# Side-chain requirements of a minibinder against a Pseudoclavibacter Htaa domain

A surface that mixes aromatic and methionine side chains with glycine-rich loops poses a double chemical problem. A binder must cover the nonpolar groups, yet also replace the water it strips from backbone amides and nearby charges. The site examined here, on an Htaa domain-containing protein from Pseudoclavibacter, was of this kind. An 83-residue helical minibinder was mutated against it, and each mutant was compared with its parent, the best design up to that point. All structures and effects were computational predictions, assessed at the interface, and none was measured.

Target sequence: MELWRGELRWPIKSSFVEYVRRSGGDVHMQGGAFVDDEEFGYPRGVADSAWLAGDAPVGSASFVGAVRLTGHGGMLDVTFRNPQLVFDGEDARLVVQGLDGAPIDFASCEIGTPLVRDDVAEWLGVRVILTPAGSQVFNGMYRPYSEMDSLNFTLALGRAQSPREERA

Starting binder sequence: MSKKERELKKLFKEHLEEYDDEEFKKQLEELFKEFIEKEGVEALKEAIDEVADELYEEYGEPANILKGMMRRFAKKLRKKLGQ

Computed backbone of the complex, before any changes:
Amino acid sequence: MELWRGELRWPIKSSFVEYVRRSGGDVHMQGGAFVDDEEFGYPRGVADSAWLAGDAPVGSASFVGAVRLTGHGGMLDVTFRNPQLVFDGEDARLVVQGLDGAPIDFASCEIGTPLVRDDVAEWLGVRVILTPAGSQVFNGMYRPYSEMDSLNFTLALGRAQSPREERA
Amino acid sequence: MSKKERELKKLFKEHLEEYDDEEFKKQLEELFKEFIEKEGVEALKEAIDEVADELYEEYGEPANILKGMMRRFAKKLRKKLGQ
Repeated sequence: MELWRGELRWPIKSSFVEYVRRSGGDVHMQGGAFVDDEEFGYPRGVADSAWLAGDAPVGSASFVGAVRLTGHGGMLDVTFRNPQLVFDGEDARLVVQGLDGAPIDFASCEIGTPLVRDDVAEWLGVRVILTPAGSQVFNGMYRPYSEMDSLNFTLALGRAQSPREERA
Repeated sequence: MSKKERELKKLFKEHLEEYDDEEFKKQLEELFKEFIEKEGVEALKEAIDEVADELYEEYGEPANILKGMMRRFAKKLRKKLGQ
């Protein structure tokens, strides 16, 4: 079974985002990223393949868009772009895109077992533990191996058909 | 804590209480340039971490965010000075 649609929902770090908003900073979403009830969302990209082997995802799931947080006249400027989950059994690595386009191994994730309903697999409460490189994305605000807000993600369990074909 | 670390702490504390970005940036640039010239950028980074971590007990999350801002500012300033 091939998984090709879905989204990633992630507050990133709620205390950090709240500080940016309360201090008069800006939170910008680009490239399809959005915010809904203080949770950022990234739609699934189309460039990679993921599937379920039993109840474990295999491969990788790329999500698209960027969330940029700025403040204090430019002294605060952090971006979380194009997150990708690279699956490894009951774990995953969360990879983000750096300013030069190079991948950054941002965090380790404990993903667990999905809830499957109506051809959608959903992982809830995925723990996100910063790597040293992830800490550097925050310019050292949070130490390596600190826990970020958990994320949720979904993958659709099927293939899209041509949009011009009718469905009964 | 060294004299320069006390000066850094005083500056950070004033910013955490008042949020005056323009005056803060002026004072920060002067202090950081002097610190880098005398002791080097790695010593400045260690001082930023130590001071911000100490201030976290009193100010919480804003001190963590200040730490990140200051580390980034120091990195950019070192690059300017190295040219």

In the starting model, the binder's fourth helix lay across the site, with further contacts from helix 2 and the loop before it. Residues below belong to the binder unless identified as the target's.

## D21N

Asp21, in helix 2, lay against target His72 and hydrogen-bonded to it. Replacing it with asparagine was predicted to be harmful. Asn21 made no lasting contact, the neighbouring Asp20 took over the histidine, and Ile65 parted from target Leu76. The recruitment of another aspartate suggested that the imidazole preferred a carboxylate to a neutral amide.

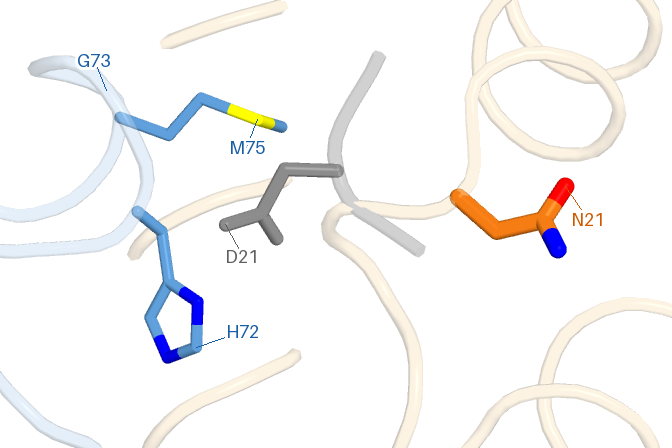
D21N, with the old side chain in gray, the new one in orange, and target His72, Gly73 and Met75 in blue. Here and below, any dashes link polar atoms that lie close in one sampled model; the description keeps to bonds found in a majority of the models.

## E61A+G68V

Both mutations fell in helix 4, where Glu61 hydrogen-bonded to target Ser15 and Tyr142, and Gly68 grazed target Phe138, Asn139 and Met141. The mutant underperformed severely in silico. It could not be placed reliably on the target. Alanine cannot form the glutamate's hydrogen bonds, and valine may have crowded a close approach, but their effects could not be separated.

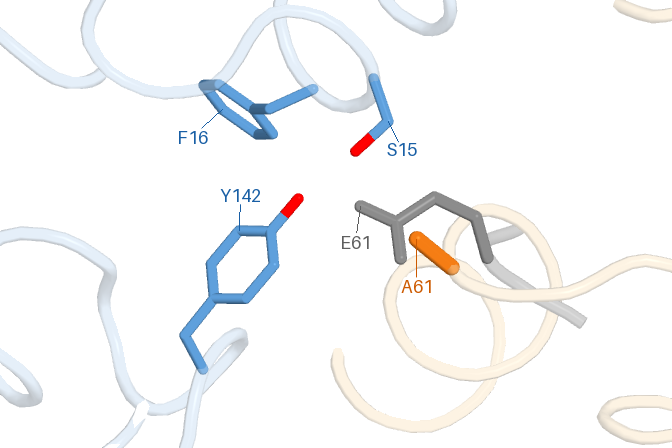
E61A beside target Ser15, Phe16 and Tyr142.

## H15L+M69L

Leucine replaced both His15 in helix 1, which brushed target His72, and Met69 in helix 4, which nestled among target His72, Met75 and Leu76. The pair was expected to reduce affinity greatly. No dependable binding mode emerged. A branched leucine may have fitted poorly where flexible methionine had lain, although the loss of His15 could also have contributed.

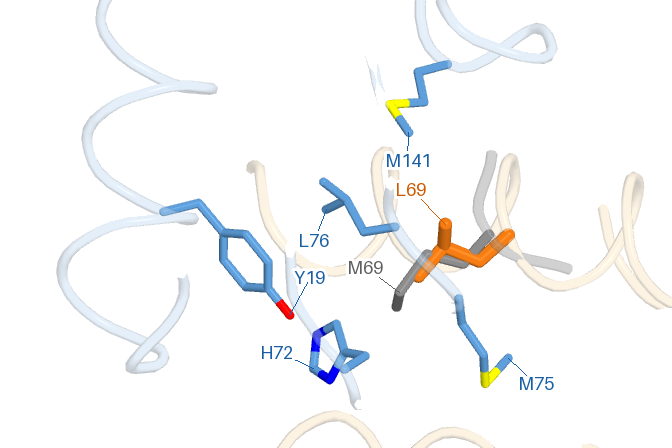
M69L among target Tyr19, His72, Met75, Leu76 and Met141.

## L28F

Leu28, in helix 2, made only glancing contact with target Met75. Phenylalanine here was predicted to be harmless but of no benefit, so the parent was retained. The ring found no steady partner, and Arg72 ceased to rest on target Asn139. Position 28 probably lay too far out for the added bulk to be useful.

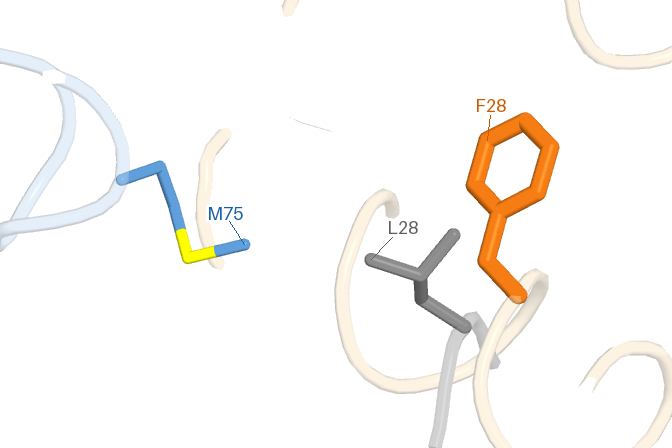
L28F near target Met75.

## E61S+M69W

This mutant shortened Glu61, the partner of target Ser15 and Tyr142, and enlarged Met69, which lay against target His72, Met75 and Leu76. The combination was predicted to be very harmful. The modelled complex was too uncertain for contacts to be assigned. Serine may have fallen short of the target's hydroxyl groups, or the rigid indole may have exceeded the space available.

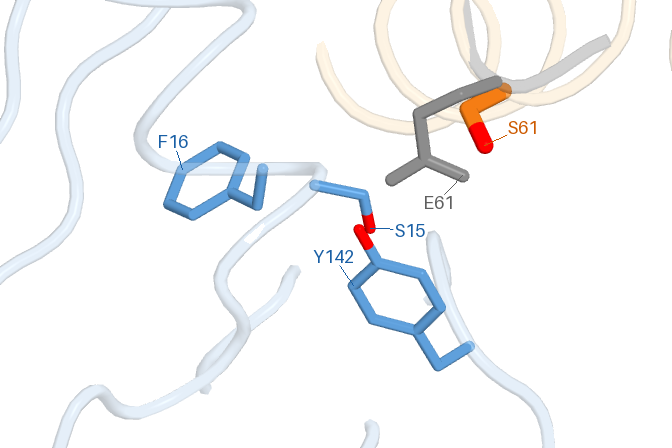
E61S laid onto the parent's pose, with target Ser15, Phe16 and Tyr142.

## N64S

Asn64, in helix 4, lightly touched target Met141 and Tyr142. With serine in its place, the mutant outperformed the starting design in silico and became the parent. Ser64 hydrogen-bonded to the backbone of target Met141. Meanwhile, Asp53 lost its salt bridge to target Arg143, Ile65 left target Leu76, and Lys67 left target Met141. A short hydroxyl side chain apparently suited the distance to the target's loop well enough to outweigh those losses.

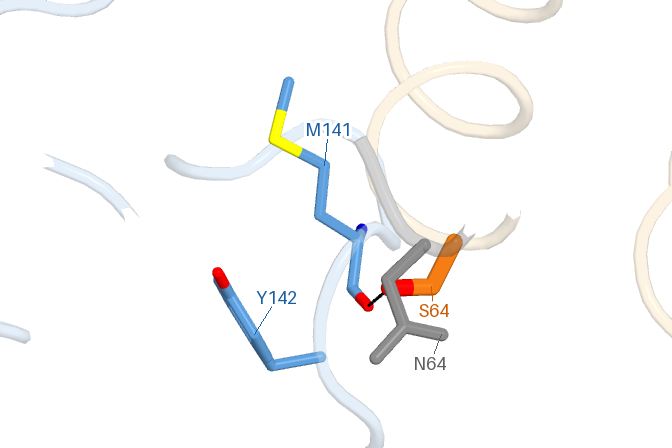
N64S beside target Met141 and Tyr142.

## G68N

Asparagine was introduced at Gly68, where helix 4 skimmed target Phe138, Asn139 and Met141. This single mutation was expected to reduce affinity sharply. Asn68 lay against target Met141 and hydrogen-bonded to its backbone, but the wider interface rearranged. Phe24 and Met69 left target Met75, and Ile65 left target Met141, while new contacts formed with target Tyr19 and Arg22. The added side chain probably displaced the helix, gaining a hydrogen bond at the expense of nonpolar packing.

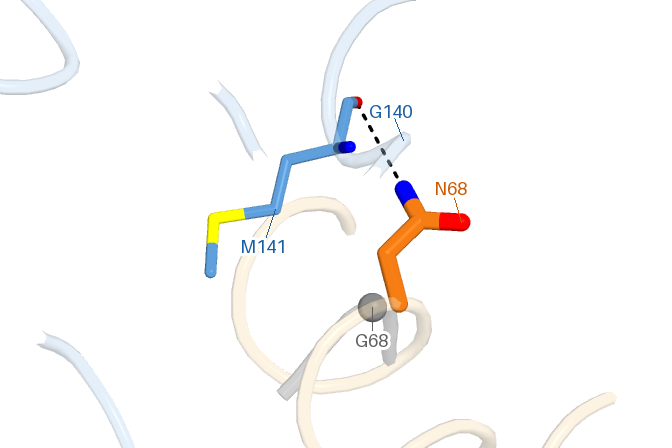
G68N with target Gly140 and Met141, the parent binder laid onto the new pose.

## S64V+M69Y

Valine removed the Ser64 hydroxyl that bonded to the backbone of target Met141, and tyrosine replaced Met69 against target His72, Met75 and Leu76. In silico, the mutant underperformed by a wide margin. Its position on the target remained unresolved. A lost hydrogen bond and an oversized ring were both plausible causes, as was valine's modest helix propensity.

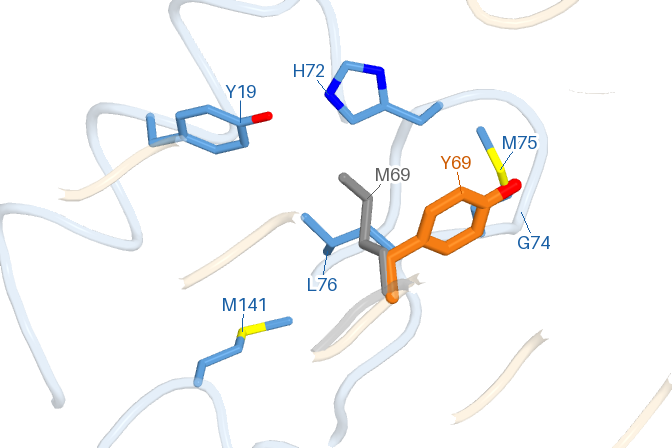
M69Y laid onto the parent's pose, with target Tyr19, His72, Gly74, Met75, Leu76 and Met141.

## Y19F+S64N

The binder's Tyr19, a loop residue resting on target His72, lost its hydroxyl, while Ser64, bonded to target Met141, reverted to asparagine. Together these mutations were predicted to be harmful. Phe19 stayed on the histidine, but His15 and Asp21 lost contact with it. Asn64 leaned on target Tyr142 without forming the backbone hydrogen bond, and Lys67 returned to target Met141. Given the earlier N64S result, the reversion probably explained at least part of the decline.

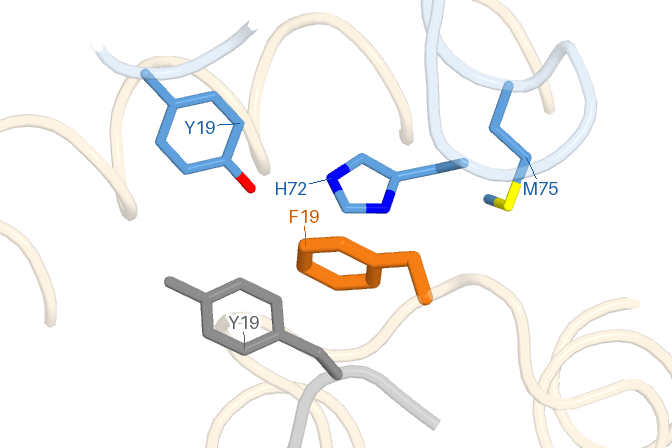
Y19F with target Tyr19, His72 and Met75, the parent binder laid onto the new pose.

## Y19Q+F35W

Glutamine replaced the binder's Tyr19 beside target His72, and tryptophan replaced Phe35, a helix 2 residue with no persistent target contact. The pair was expected to enhance affinity, and both mutations joined N64S in the parent. Gln19 only grazed target Ser23 and His72, and Trp35 remained unengaged, so the contacts did not explain the gain. An indirect effect on the binder's own packing was possible.

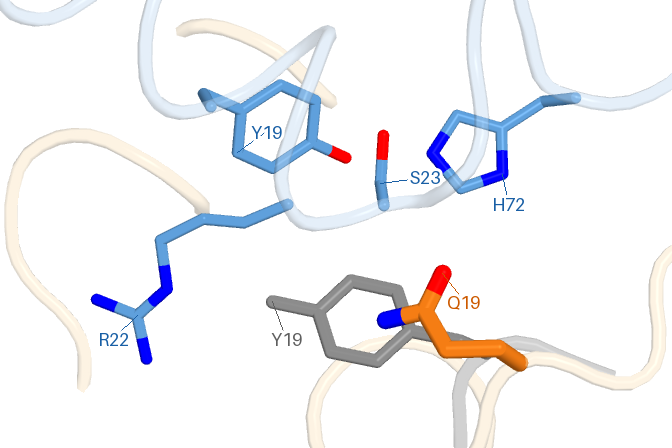
Y19Q near target Tyr19, Arg22, Ser23 and His72.

## M69L+R72K

Leucine replaced Met69, which touched target His72, Met75 and Leu76, and lysine replaced Arg72, a turn further along helix 4. The arginine had hydrogen-bonded to the backbone of target Gly74 and Met75, formed a salt bridge with target Asp77 and lain against target Asn139. The mutant underperformed its parent heavily in silico.

Leu69 kept the methionine's partners and added target Met141, whereas Lys72 retained only marginal contacts. Phe24 and Lys25 also came away from target Met75, and Lys25 lost a hydrogen bond to target Gly73. Although neither mutation was isolated, this pattern suggested that lysine's charge could not substitute for the planar array of donors in a guanidinium group.

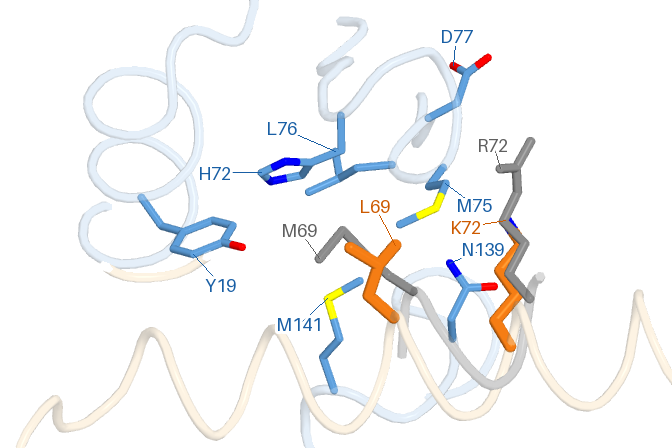
M69L+R72K with target Tyr19, His72, Met75, Leu76, Asp77, Asn139 and Met141.

## D53Y

Asp53, in helix 3, had originally paired with target Arg143 but had no stable partner in the current parent. Its mutation to tyrosine was predicted to be harmful. Tyr53 did not engage the target either, and Lys67 gained a hydrogen bond to the backbone of target Gly140. These contacts left the decline unexplained, though a longer-range attraction to the arginine may have been lost.

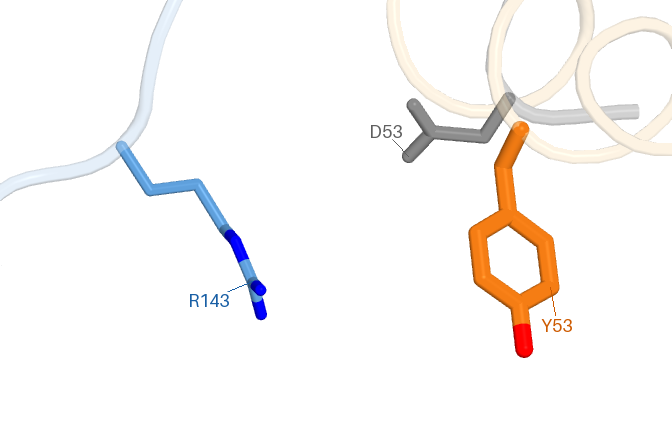
D53Y near target Arg143.

## K25Q+M69I

Lys25, in helix 2, hydrogen-bonded to the backbone of target Gly73 and lay along target Met75, while Met69 met target His72, Met75 and Leu76. Changing them to glutamine and isoleucine was expected to reduce affinity. Both new residues preserved the packing partners, but Gln25 lacked the backbone bond. Either the shorter reach of glutamine or the branched shape of isoleucine could have been responsible.

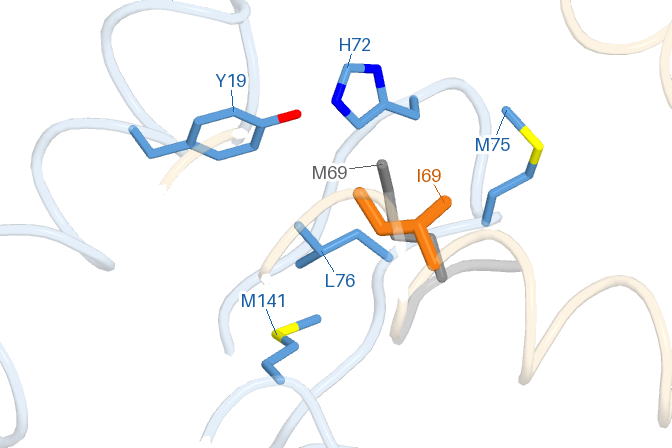
M69I among target Tyr19, His72, Met75, Leu76 and Met141.

## D21I+R72H

Isoleucine replaced Asp21, the hydrogen-bond partner of target His72, and histidine replaced Arg72, which engaged target Gly74, Met75, Asp77 and Asn139. The predicted effect was strongly harmful. Ile21 still touched target His72, and the binder's new His72 touched target Asn139, but the hydrogen bonds and salt bridge of the old side chains disappeared. A new bond from Lys67 to the backbone of target Gly140 apparently could not offset the polar interactions lost.

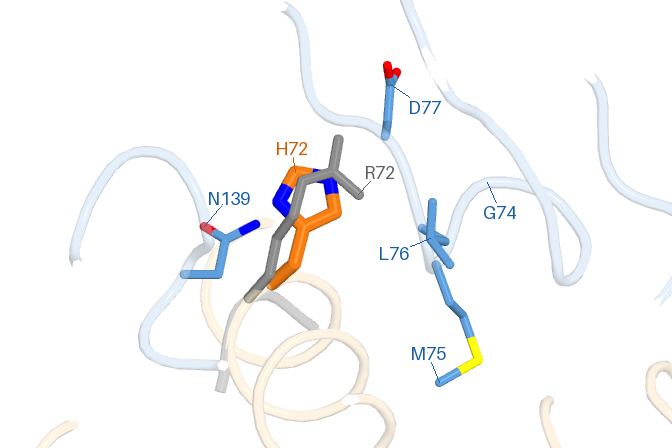
R72H beside target Gly74, Met75, Leu76, Asp77 and Asn139.

## Q19R+F73Y

Gln19, on the fringe of target Ser23 and His72, became arginine, and Phe73, which rested on target Met75 from helix 4, became tyrosine. This mutant underperformed in silico. Arg19 found no steady partner. Tyr73 remained on target Met75 and Met70 joined it, but Lys25 lost its contacts and Asp21 no longer packed against target His72. The added hydroxyl or the added charge may have disturbed the seating of helix 2.

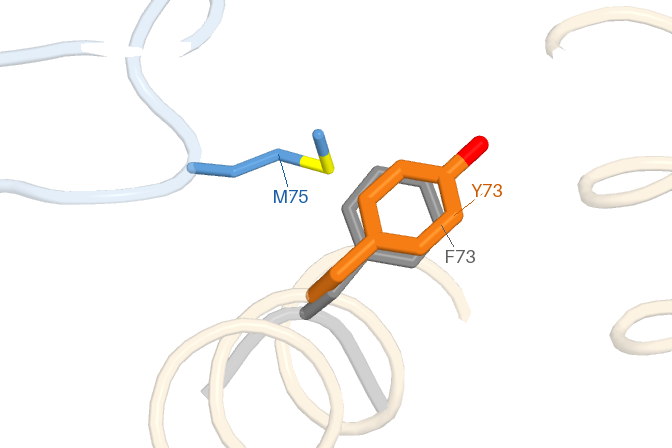
F73Y beside target Met75.

## R72F

Arg72 alone was exchanged for phenylalanine, removing the group that bonded to target Gly74, Met75 and Asp77. The mutation was expected to reduce affinity. Phe72 lay against target Met75, Asp77 and Asn139 without polar bonds, and Pro62 lost contact with target Tyr19. This mutant isolated the arginine's contribution, implying that covering a carboxylate and exposed backbone with a ring was a poor substitute for bonding to them.

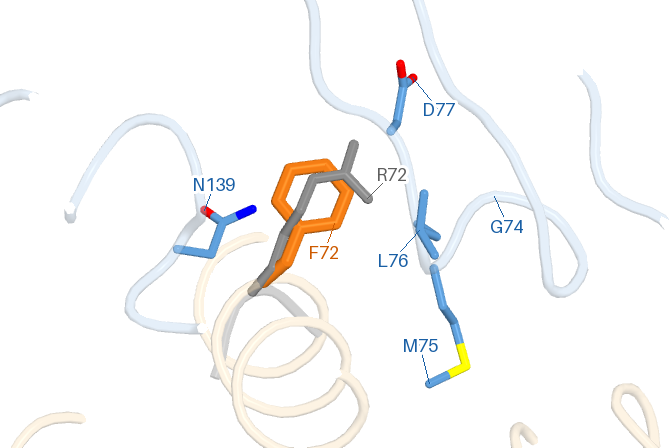
R72F beside target Gly74, Met75, Leu76, Asp77 and Asn139.

## H15F+E23K

Phenylalanine replaced His15, which in this parent rested against target His72, and lysine replaced Glu23, a helix 2 residue without a steady target partner. The pair was predicted to be helpful and was carried forward. Phe15 kept the histidine contact, and Lys23 stayed unengaged. The unchanged partners offered no clear explanation. A less polar ring may have covered the imidazole better, or the charge reversal may have eased repulsion within an acidic stretch of the binder.

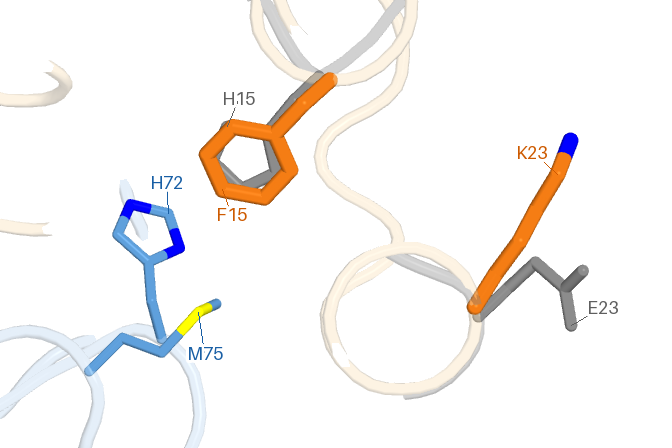
H15F+E23K with target His72 and Met75.

## E5A

Glu5, early in helix 1, had no sustained contact with the target. Alanine was predicted to be harmless, performing about as well as the parent, and was not adopted. Ala5 likewise made no contact, as befitted a position remote from the interface.

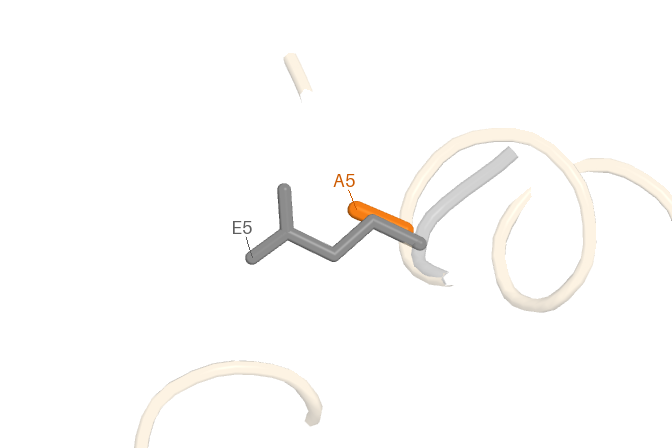
E5A, with no target residue close enough to be drawn.

## The resulting design and the preferences of the site

The best design carried H15F+Y19Q+E23K+F35W+N64S. It far outperformed the starting design in silico, and its interface was predicted with confidence.

Final binder sequence: MSKKERELKKLFKEFLEEQDDEKFKKQLEELFKEWIEKEGVEALKEAIDEVADELYEEYGEPASILKGMMRRFAKKLRKKLGQ

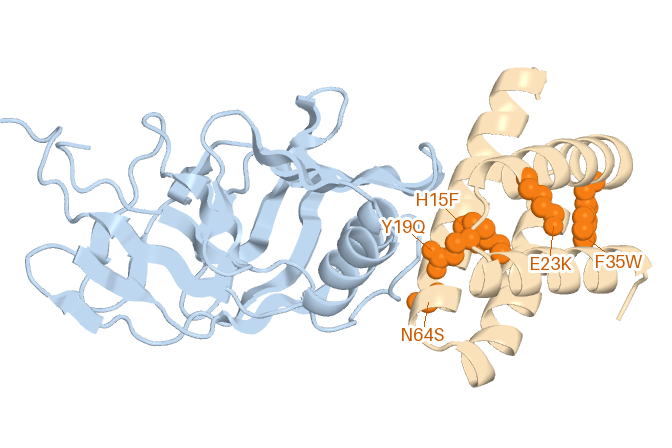
The final complex, with the target in pale blue, the binder in pale orange and side chains that differ from the start as orange spheres.

The predictions favored an interface carried by helix 4, with a nonpolar centre. Pro62 and Ile65 covered target Tyr19, with Ile65 also reaching target Phe16 and Met141. Met69 lay among target His72, Met75 and Leu76, while Phe24 and Phe73 flanked that same target methionine. Every mutant lacking Met69 underperformed, making its flexible, unbranched chain the safest choice, although it was never mutated alone.

Around this centre, the models favored polar groups of suitable length and geometry. Single mutations supported arginine at 72 for target Asp77 and the nearby backbone, serine at 64 for the backbone of target Met141, and aspartate at 21 for target His72. Support for Glu61, bonded to target Ser15 and Tyr142, and for Lys25, bonded to target Gly73, came only from paired mutations, as did that for Phe15, Gln19, Lys23 and Trp35.

The predictions argued against adding bulk at Gly68, placing branched or aromatic residues at 69, putting tyrosine at 53, and trading the polar anchors for packing alone. They favored judging any new hydrogen bond by its effect on the whole interface, particularly the packing around target Met75.